# Editing an antibody Fv against the UPF0235 protein NITLEN_40402

The target was the UPF0235 protein NITLEN_40402 from Nitrospiraceae, possibly a single domain of it.

Target sequence: MTHPIVQDTKGGAIITIQVQPKASKSECVGLHGDALKVRVAAPPIDGRANDALLAFLAAQLKVPPSTLAIQAGAVGRHKRVLCTTLHAAEVLARLGLTAAKGPVV

Starting Fv: VH: EVQLVESGGSVVQPGRALRLSCAASGITLSDHEMYWVRQAPGKGLEWLGVIRSKDGKTYYADSVKGRFTISRDNSKNTLYLQMNSLRIEDTAVYYCAKRPDFFSDGENGKEVWGQGTTVTVSS VL: QSVLTQPRSVSGSPGQSVTISCTGTSSDVGGFNFVSWYQQHPGKAPKFMIYDDDERLSGVPDRFSGSKSGNTASLIISGLQAEDEADYYCSSDLVNYRMVFGGGTQLTVL

Predicted starting complex, target first:
Amino acid sequence: MTHPIVQDTKGGAIITIQVQPKASKSECVGLHGDALKVRVAAPPIDGRANDALLAFLAAQLKVPPSTLAIQAGAVGRHKRVLCTTLHAAEVLARLGLTAAKGPVV
Amino acid sequence: EVQLVESGGSVVQPGRALRLSCAASGITLSDHEMYWVRQAPGKGLEWLGVIRSKDGKTYYADSVKGRFTISRDNSKNTLYLQMNSLRIEDTAVYYCAKRPDFFSDGENGKEVWGQGTTVTVSS
Amino acid sequence: QSVLTQPRSVSGSPGQSVTISCTGTSSDVGGFNFVSWYQQHPGKAPKFMIYDDDERLSGVPDRFSGSKSGNTASLIISGLQAEDEADYYCSSDLVNYRMVFGGGTQLTVL
């Protein structure tokens, strides 16, 4: 079953991410299955990877870090990140995922 | 080798307080998400709460929020569960646990549970 | 208090397959949450088996598999063996690093 990578909810937009830690730099790699693959420059320690992911996303989305939270997957490699201040369309736009004007995610 | 050893379980009367300890060896507790879980006699597992790694923020199950407090002493590499206003239904084996983390390899990535410590609340 | 429903018991014969269900709501199993599975033998601490709905931890035999559809997660044990006789718990990740366990299922191997 495939979900959109970014979906609107009552509480904000949910972004589905597959995290790859131990990267030399943090970067958005692209779509990988039904998730956005993101490399994070963080030590291989669970809480550090989550913090690095949220800091990276806040910078990419140009939002305060306090508006992002781990919705699900705090200890797993797949994460659902809630952004409380943007709708899904704006998240996709700021991540550069709507450049083709397509509905494909 | 990573080990977690709980202690401090005892028989106490309702309304009393008790502090459980979880001594860790082979890991640095502040690097990991740490949980408390309990299991009443003949019953299932109940998650109680978590302390996050570096920032030490805590989150609790509704059943214990306001009565139980998780903390740690990094200099002693020890996790604590402070239990206040104990009730008969708090009778259980209490476990501390480090969850596996797929970002790590070797001993840091493995699931670890303590052996449990028994708390009995009775008059 | 558990919000995830599991059957109290299931049974099977060696070599057969059994399925253990874990049913919740769209706010704890369906939608955006991730389900994990634990095995607990009598007198022992639980063992973490599966995370992210269907990812086995290293060292877990591939005869254990997880899946999720709608508001129900499933643990499937194929090629059932005597040592699989144990209690099984599902759990779900909730917001703010919280989690909840299912009520547990006693598996008997006949």

Heavy- and light-chain residues carry the prefixes H: and L: and are numbered sequentially along each chain, while target residues have no prefix. All structures and binding changes were computed, and none was measured in the lab.

In the starting design, the heavy chain covered the loop around D46. H:F103 lay against P21, D46, A49 and K79, while H:D31 and H:R52 formed salt bridges with R48 and D51. The light chain lay along the stretch from Q71 to R80, with L:F32 also reaching Q7, T9 and I14.

## H:D105E and L:D93E

The first variant lengthened two aspartates: H:D105 in CDR-H3, which grazed K22, and L:D93 in CDR-L3, which grazed A72, G73 and A74. The edits left an about equally good predicted binder and were not kept. H:E105 formed a salt bridge with K22, and L:E93 hydrogen-bonded to the G73 and A74 backbone. Such exposed bonds may barely repay the cost of displacing water.

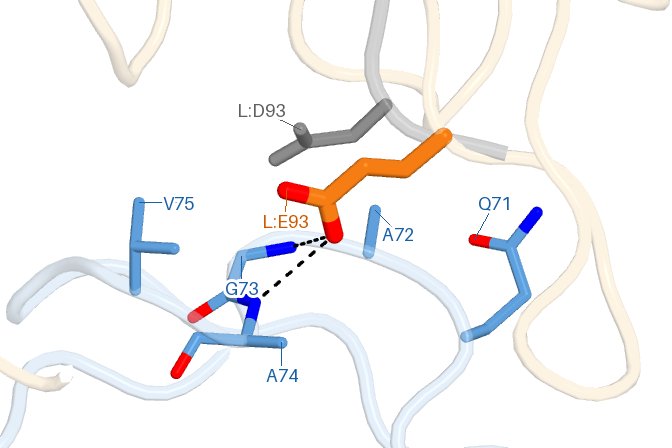
L:D93E beside Q71 to V75, with the old side chain gray, the new one orange and target residues blue. Only one of the repeated predictions is pictured each time, with dashes for its possible hydrogen bonds; some don't hold up in repeat predictions, and the text doesn't count them.

## H:F102Y and L:G31Y

H:F102 in CDR-H3 lightly touched V19, V75 and R77, and L:G31 in CDR-L1 brushed R80. Against the best design so far, tyrosines at both positions were predicted to give a poorer binder and were discarded. The variant could not be placed reliably on the target, so contacts offered no explanation, and either edit could have been responsible.

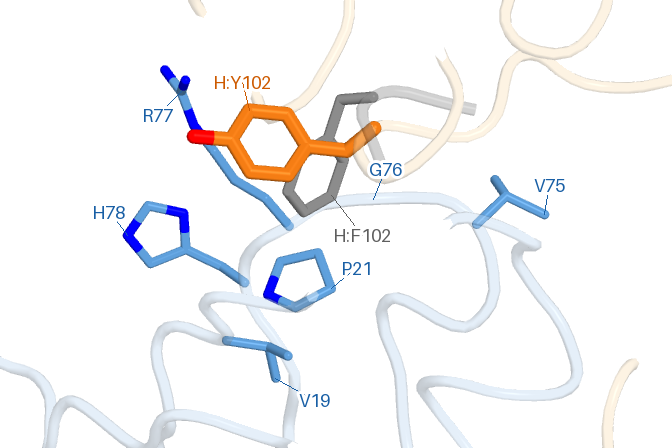
H:F102Y near V19, P21 and V75 to H78, with the variant laid onto the earlier pose.

## H:D101N and H:S104M

In CDR-H3, H:D101 lay against D46 and hydrogen-bonded to its backbone, while H:S104 bonded to the P44 backbone. Once asparagine and methionine were introduced, predicted binding was neither tighter nor weaker, and both were set aside. H:N101 only skimmed D46, and H:M104 rested on P44 and I45. Nonpolar contact may have offset the lost hydrogen bonds.

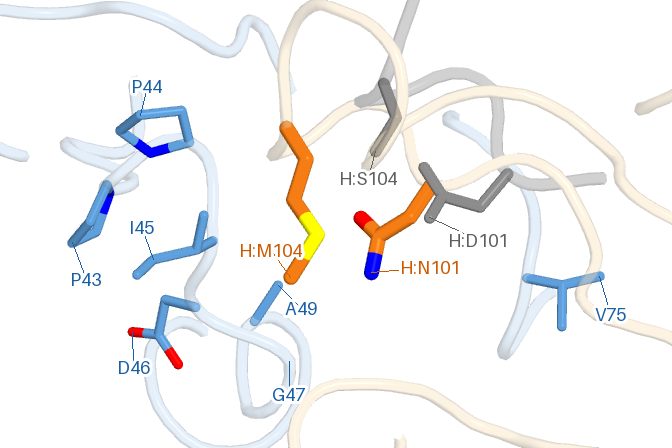
H:S104M and H:D101N beside P43 to G47, A49 and V75.

## H:F102I and L:F34P

This variant replaced the loosely engaged H:F102 and the CDR-L1 residue L:F34, which touched A72, G73 and H78 to R80. The pair left a comparable predicted binder and was not retained. H:I102 settled against V75 to R77 with a backbone hydrogen bond to V75, while L:P34 kept only G73 and H78. The pose shifted, breaking the H:R52 salt bridge and drawing L:F32 away from Q7 and T9, so gains and losses probably cancelled.

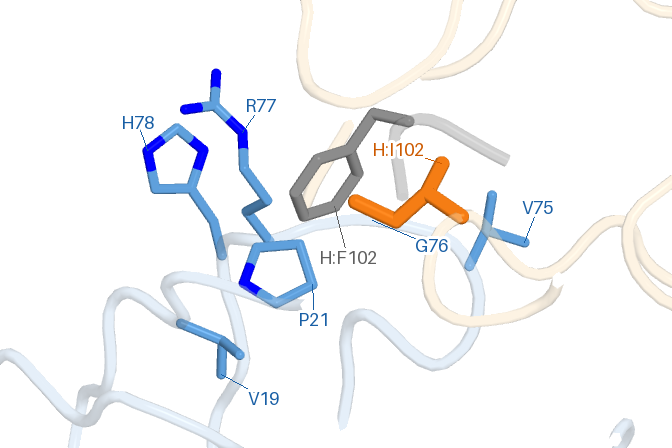
H:F102I among V19, P21 and V75 to H78.

## H:K54R and L:E55Y

H:K54 in CDR-H2 grazed R48, and L:E55 in CDR-L2 had no steady contact. Compared with the best design so far, the edits were predicted to leave binding essentially unchanged, and neither was kept. L:Y55 hydrogen-bonded to R77. H:R54 formed a salt bridge with D51 as H:R52 lost its own, apparently just exchanging one arginine for another.

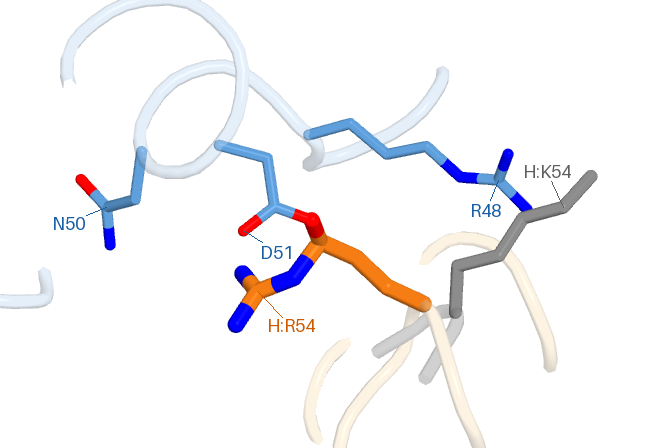
H:K54R near R48, N50 and D51.

## L:L94I

L:L94 in CDR-L3 made only glancing contact with Q71. With isoleucine there, modelled binding became neither tighter nor weaker, so leucine stayed. The new side chain was just as peripheral, which probably explains why its shape mattered little.

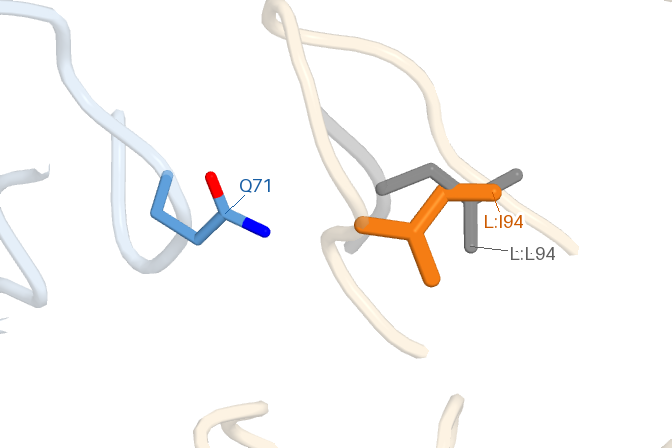
L:L94I beside Q71.

## L:D52N

L:D52 in CDR-L2 hydrogen-bonded to both the side chain and backbone of H78. Changing it to asparagine left a far stronger predicted binder, which became the best design so far.

L:N52 itself only brushed V75 and H78, and L:F32 lost a backbone bond to R80. In CDR-H3, however, H:D101 gained contact with I45, and H:F102 and H:S104 made backbone bonds with D46 and P44. A neutral amide costs less to bury than a carboxylate and may have let the Fv settle better, although the local contacts did not explain so large a gain.

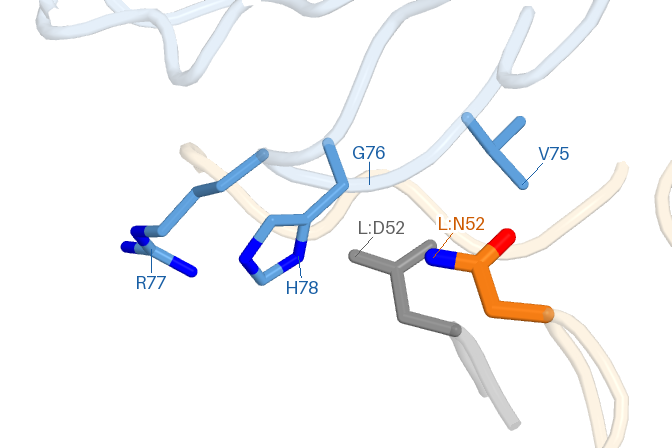
L:D52N beside V75 to H78.

## H:F102L and L:F34Y

H:F102 now rested on V75 and G76, its backbone bonded to D46, while L:F34 touched A72, G73, H78 and R80. Against the best design so far, this pair of edits was predicted to give a better binder, and both were carried forward. H:L102 preserved its predecessor's contacts, and L:Y34 kept all but H78. The framework residue L:F48 reached V75, while H:D101 eased away from D46. Closer enclosure of V75 may have helped, but neither edit could be credited alone.

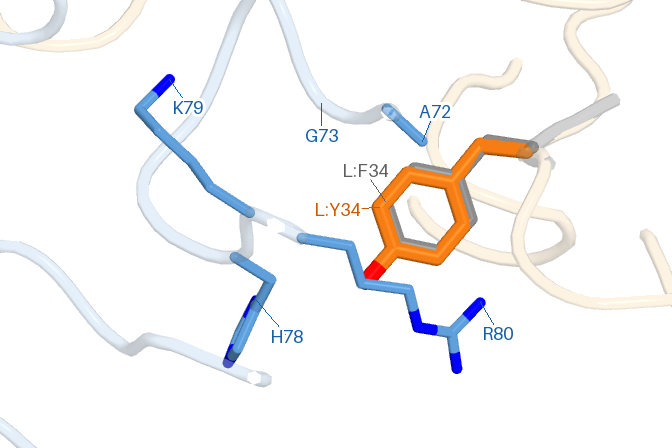
L:F34Y beside A72, G73 and H78 to R80.

## L:L94R

L:L94 now skimmed I70 and Q71. Once arginine was introduced, expected binding stayed about the same, and the edit was dropped. L:R94 made the same faint contacts, suggesting that this position had room for a long, charged side chain.

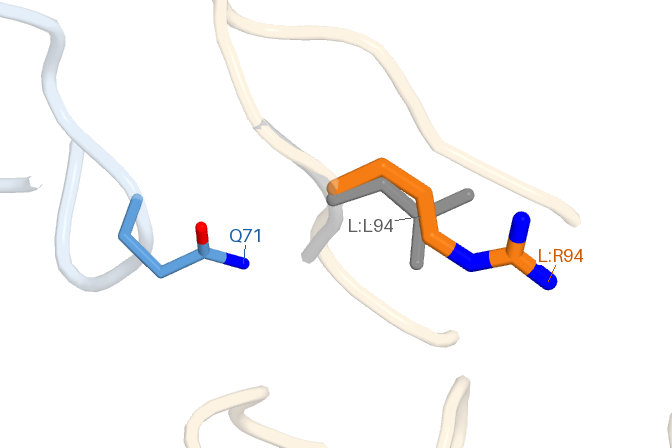
L:L94R beside Q71.

## L:L94P

The same leucine, at the edge of I70 and Q71, was next changed to proline. This left a far weaker predicted binder and was rejected. L:P94 met A74, and L:D93 gained bonds to the G73 and A74 backbone, but L:Y97 lost its N50 hydrogen bond and A74 contact, and H:F103 lost V19. Since isoleucine and arginine were tolerated, proline's constrained backbone probably distorted CDR-L3.

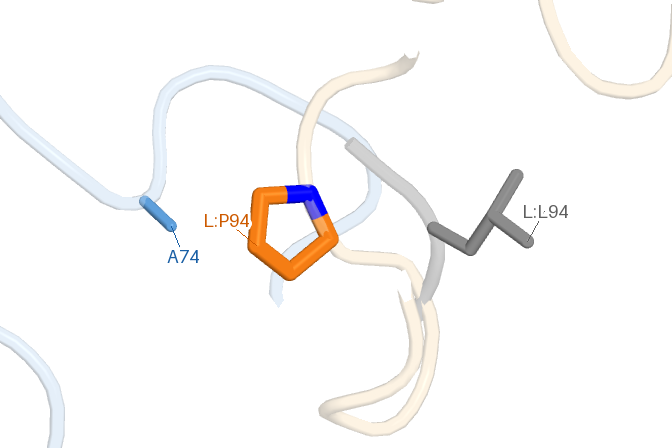
L:L94P near A74, with the old binder laid onto the new pose.

## H:F103Y and L:Y51E

H:F103 sat among V19, P21, P44, D46, A49, G76 and R77, and the framework residue L:Y51 lay against V75. Relative to the best design so far, the edits were predicted to give a much poorer binder and were discarded. No dependable pose emerged. A hydroxyl in a largely nonpolar pocket or a charge beside V75 could each be costly, but this variant did not separate them.

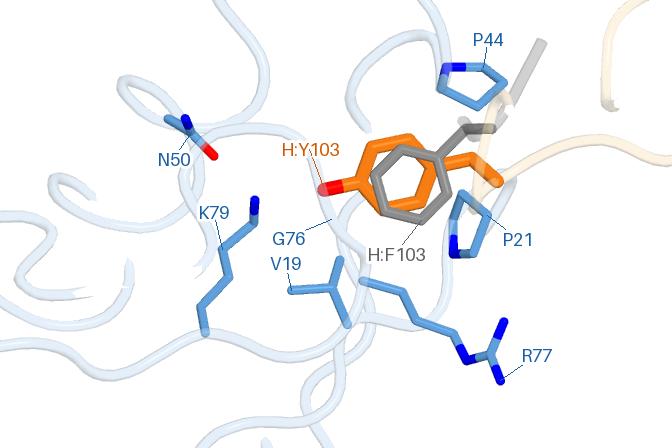
H:F103Y among V19, P21, P44, N50, G76, R77 and K79.

## L:Y51Q

Here L:Y51, resting on V75, was replaced on its own. With glutamine in place, predicted binding became far weaker, so tyrosine stayed. L:Q51 scarcely reached V75 and G76. H:L102 left V75 for V19, and H:F103 lost D46 and A49. The aromatic ring probably both covered V75 and steadied CDR-H3, which would also fit the glutamate variant.

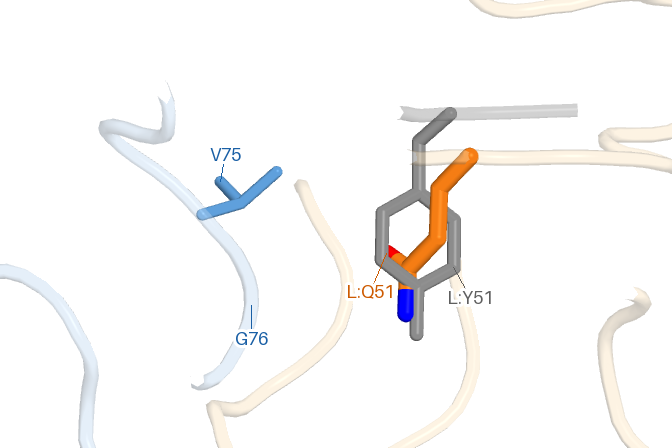
L:Y51Q beside V75 and G76.

## H:L102M and H:F103I

H:L102 touched V75 and G76 with its backbone bonded to D46, and H:F103 occupied the pocket by V19 and P21. Editing both left a stronger predicted binder, which became the best design so far.

H:M102 kept V75 and G76 but now made backbone bonds with V75 and R77, while the smaller H:I103 retained V19, P21, A49 and R77. H:P100 joined the contacts on V75, and H:D101 lost its bond to D46 along with their like-charge proximity. H:S53 bonded to D51, though the acidic H:E33 also approached it. Together, the edits seemingly seated CDR-H3 more snugly along V75 to R77.

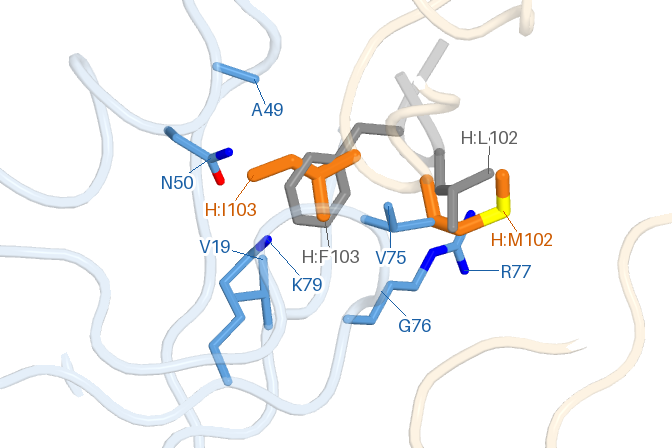
H:F103I and H:L102M near V19, A49, N50, V75 to R77 and K79, with the old binder laid onto the new pose.

## H:I103F and H:S104L

H:I103 touched V19, P21, A49 and R77, while H:S104 grazed G47 and A49. Against the best design so far, these edits were predicted to give a poorer binder and were not kept. Yet H:F103 added K79, H:L104 met D46, and H:R52 regained its salt bridge with D51. The contacts did not explain the decline, though either larger side chain may have strained the loop.

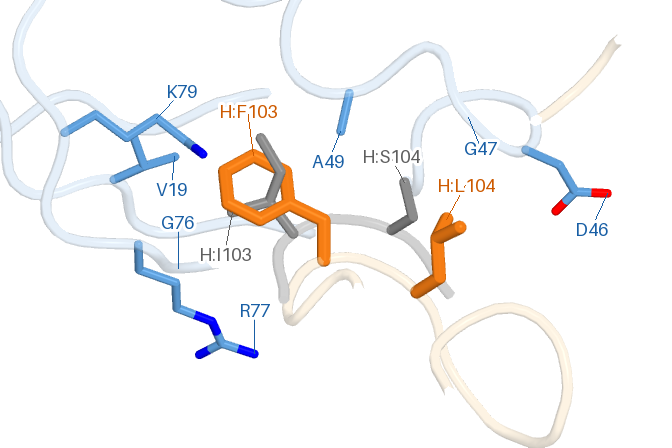
H:I103F and H:S104L near V19, D46, G47, A49, G76, R77 and K79.

## H:D31N

H:D31 in CDR-H1 lay against D46 and G47 and formed a salt bridge with R48. Once asparagine was introduced, predicted binding was neither tighter nor weaker, and aspartate stayed. H:N31 hydrogen-bonded to R48 and the D46 backbone, apparently compensating for the lost charge pair.

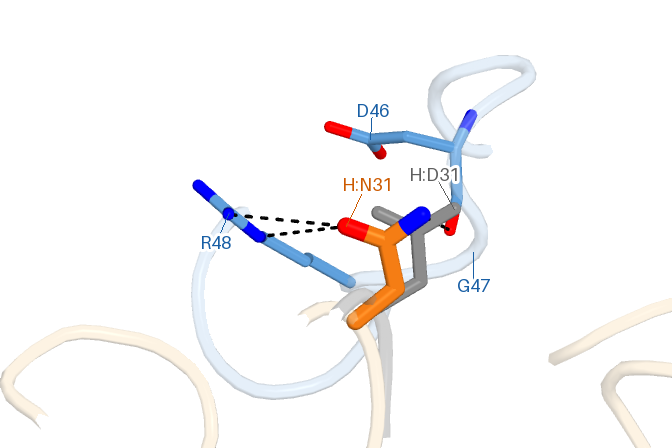
H:D31N beside D46, G47 and R48.

## The final design

The best design overall carried L:D52N, L:F34Y, H:F102M and H:F103I. It was predicted to bind far better than the start, with a confidently modelled interface.

Final Fv: VH: EVQLVESGGSVVQPGRALRLSCAASGITLSDHEMYWVRQAPGKGLEWLGVIRSKDGKTYYADSVKGRFTISRDNSKNTLYLQMNSLRIEDTAVYYCAKRPDMISDGENGKEVWGQGTTVTVSS VL: QSVLTQPRSVSGSPGQSVTISCTGTSSDVGGFNYVSWYQQHPGKAPKFMIYNDDERLSGVPDRFSGSKSGNTASLIISGLQAEDEADYYCSSDLVNYRMVFGGGTQLTVL

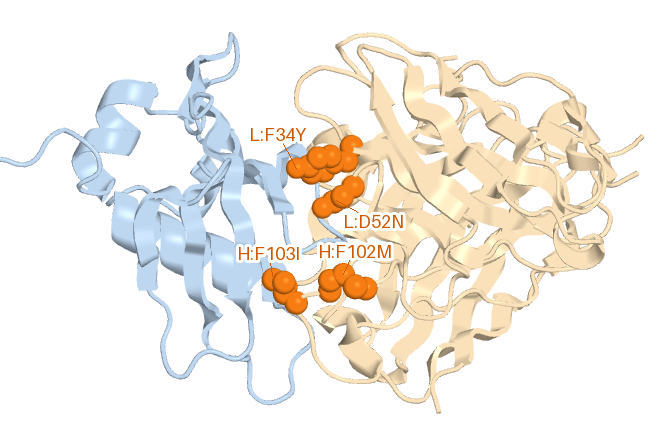
The final complex, with the target pale blue, the binder pale orange and side chains that differ from the start as orange spheres.

## What this target wants from a binder

The predictions favor enclosing V75 and G76 with aromatic and nonpolar groups. L:Y51 had the clearest support, alongside contacts from L:F48, H:R99, H:P100 and H:M102. They also favor methionine at H:102 paired with isoleucine at H:103, which reached V19, P21 and A49.

Beside H78, the predictions strongly favor neutral asparagine over aspartate at L:52, and in the final model it bonded to the H78 backbone. Nearby, L:Y34 hydrogen-bonded to H78, L:F32 covered Q7, T9, I14 and R80, and CDR-L3 made backbone bonds with I70 and Q71.

The clearest things to avoid are proline at L:94 and exchanging the L:Y51 ring for a flexible polar side chain. The pairs H:F102Y with L:G31Y, H:F103Y with L:Y51E, and H:I103F with H:S104L were also disfavored. Variants that altered salt bridges to K22, R48 or D51 changed predicted binding little when the central residues were left alone, so the predictions favor a good central fit over extra charge pairs at the rim.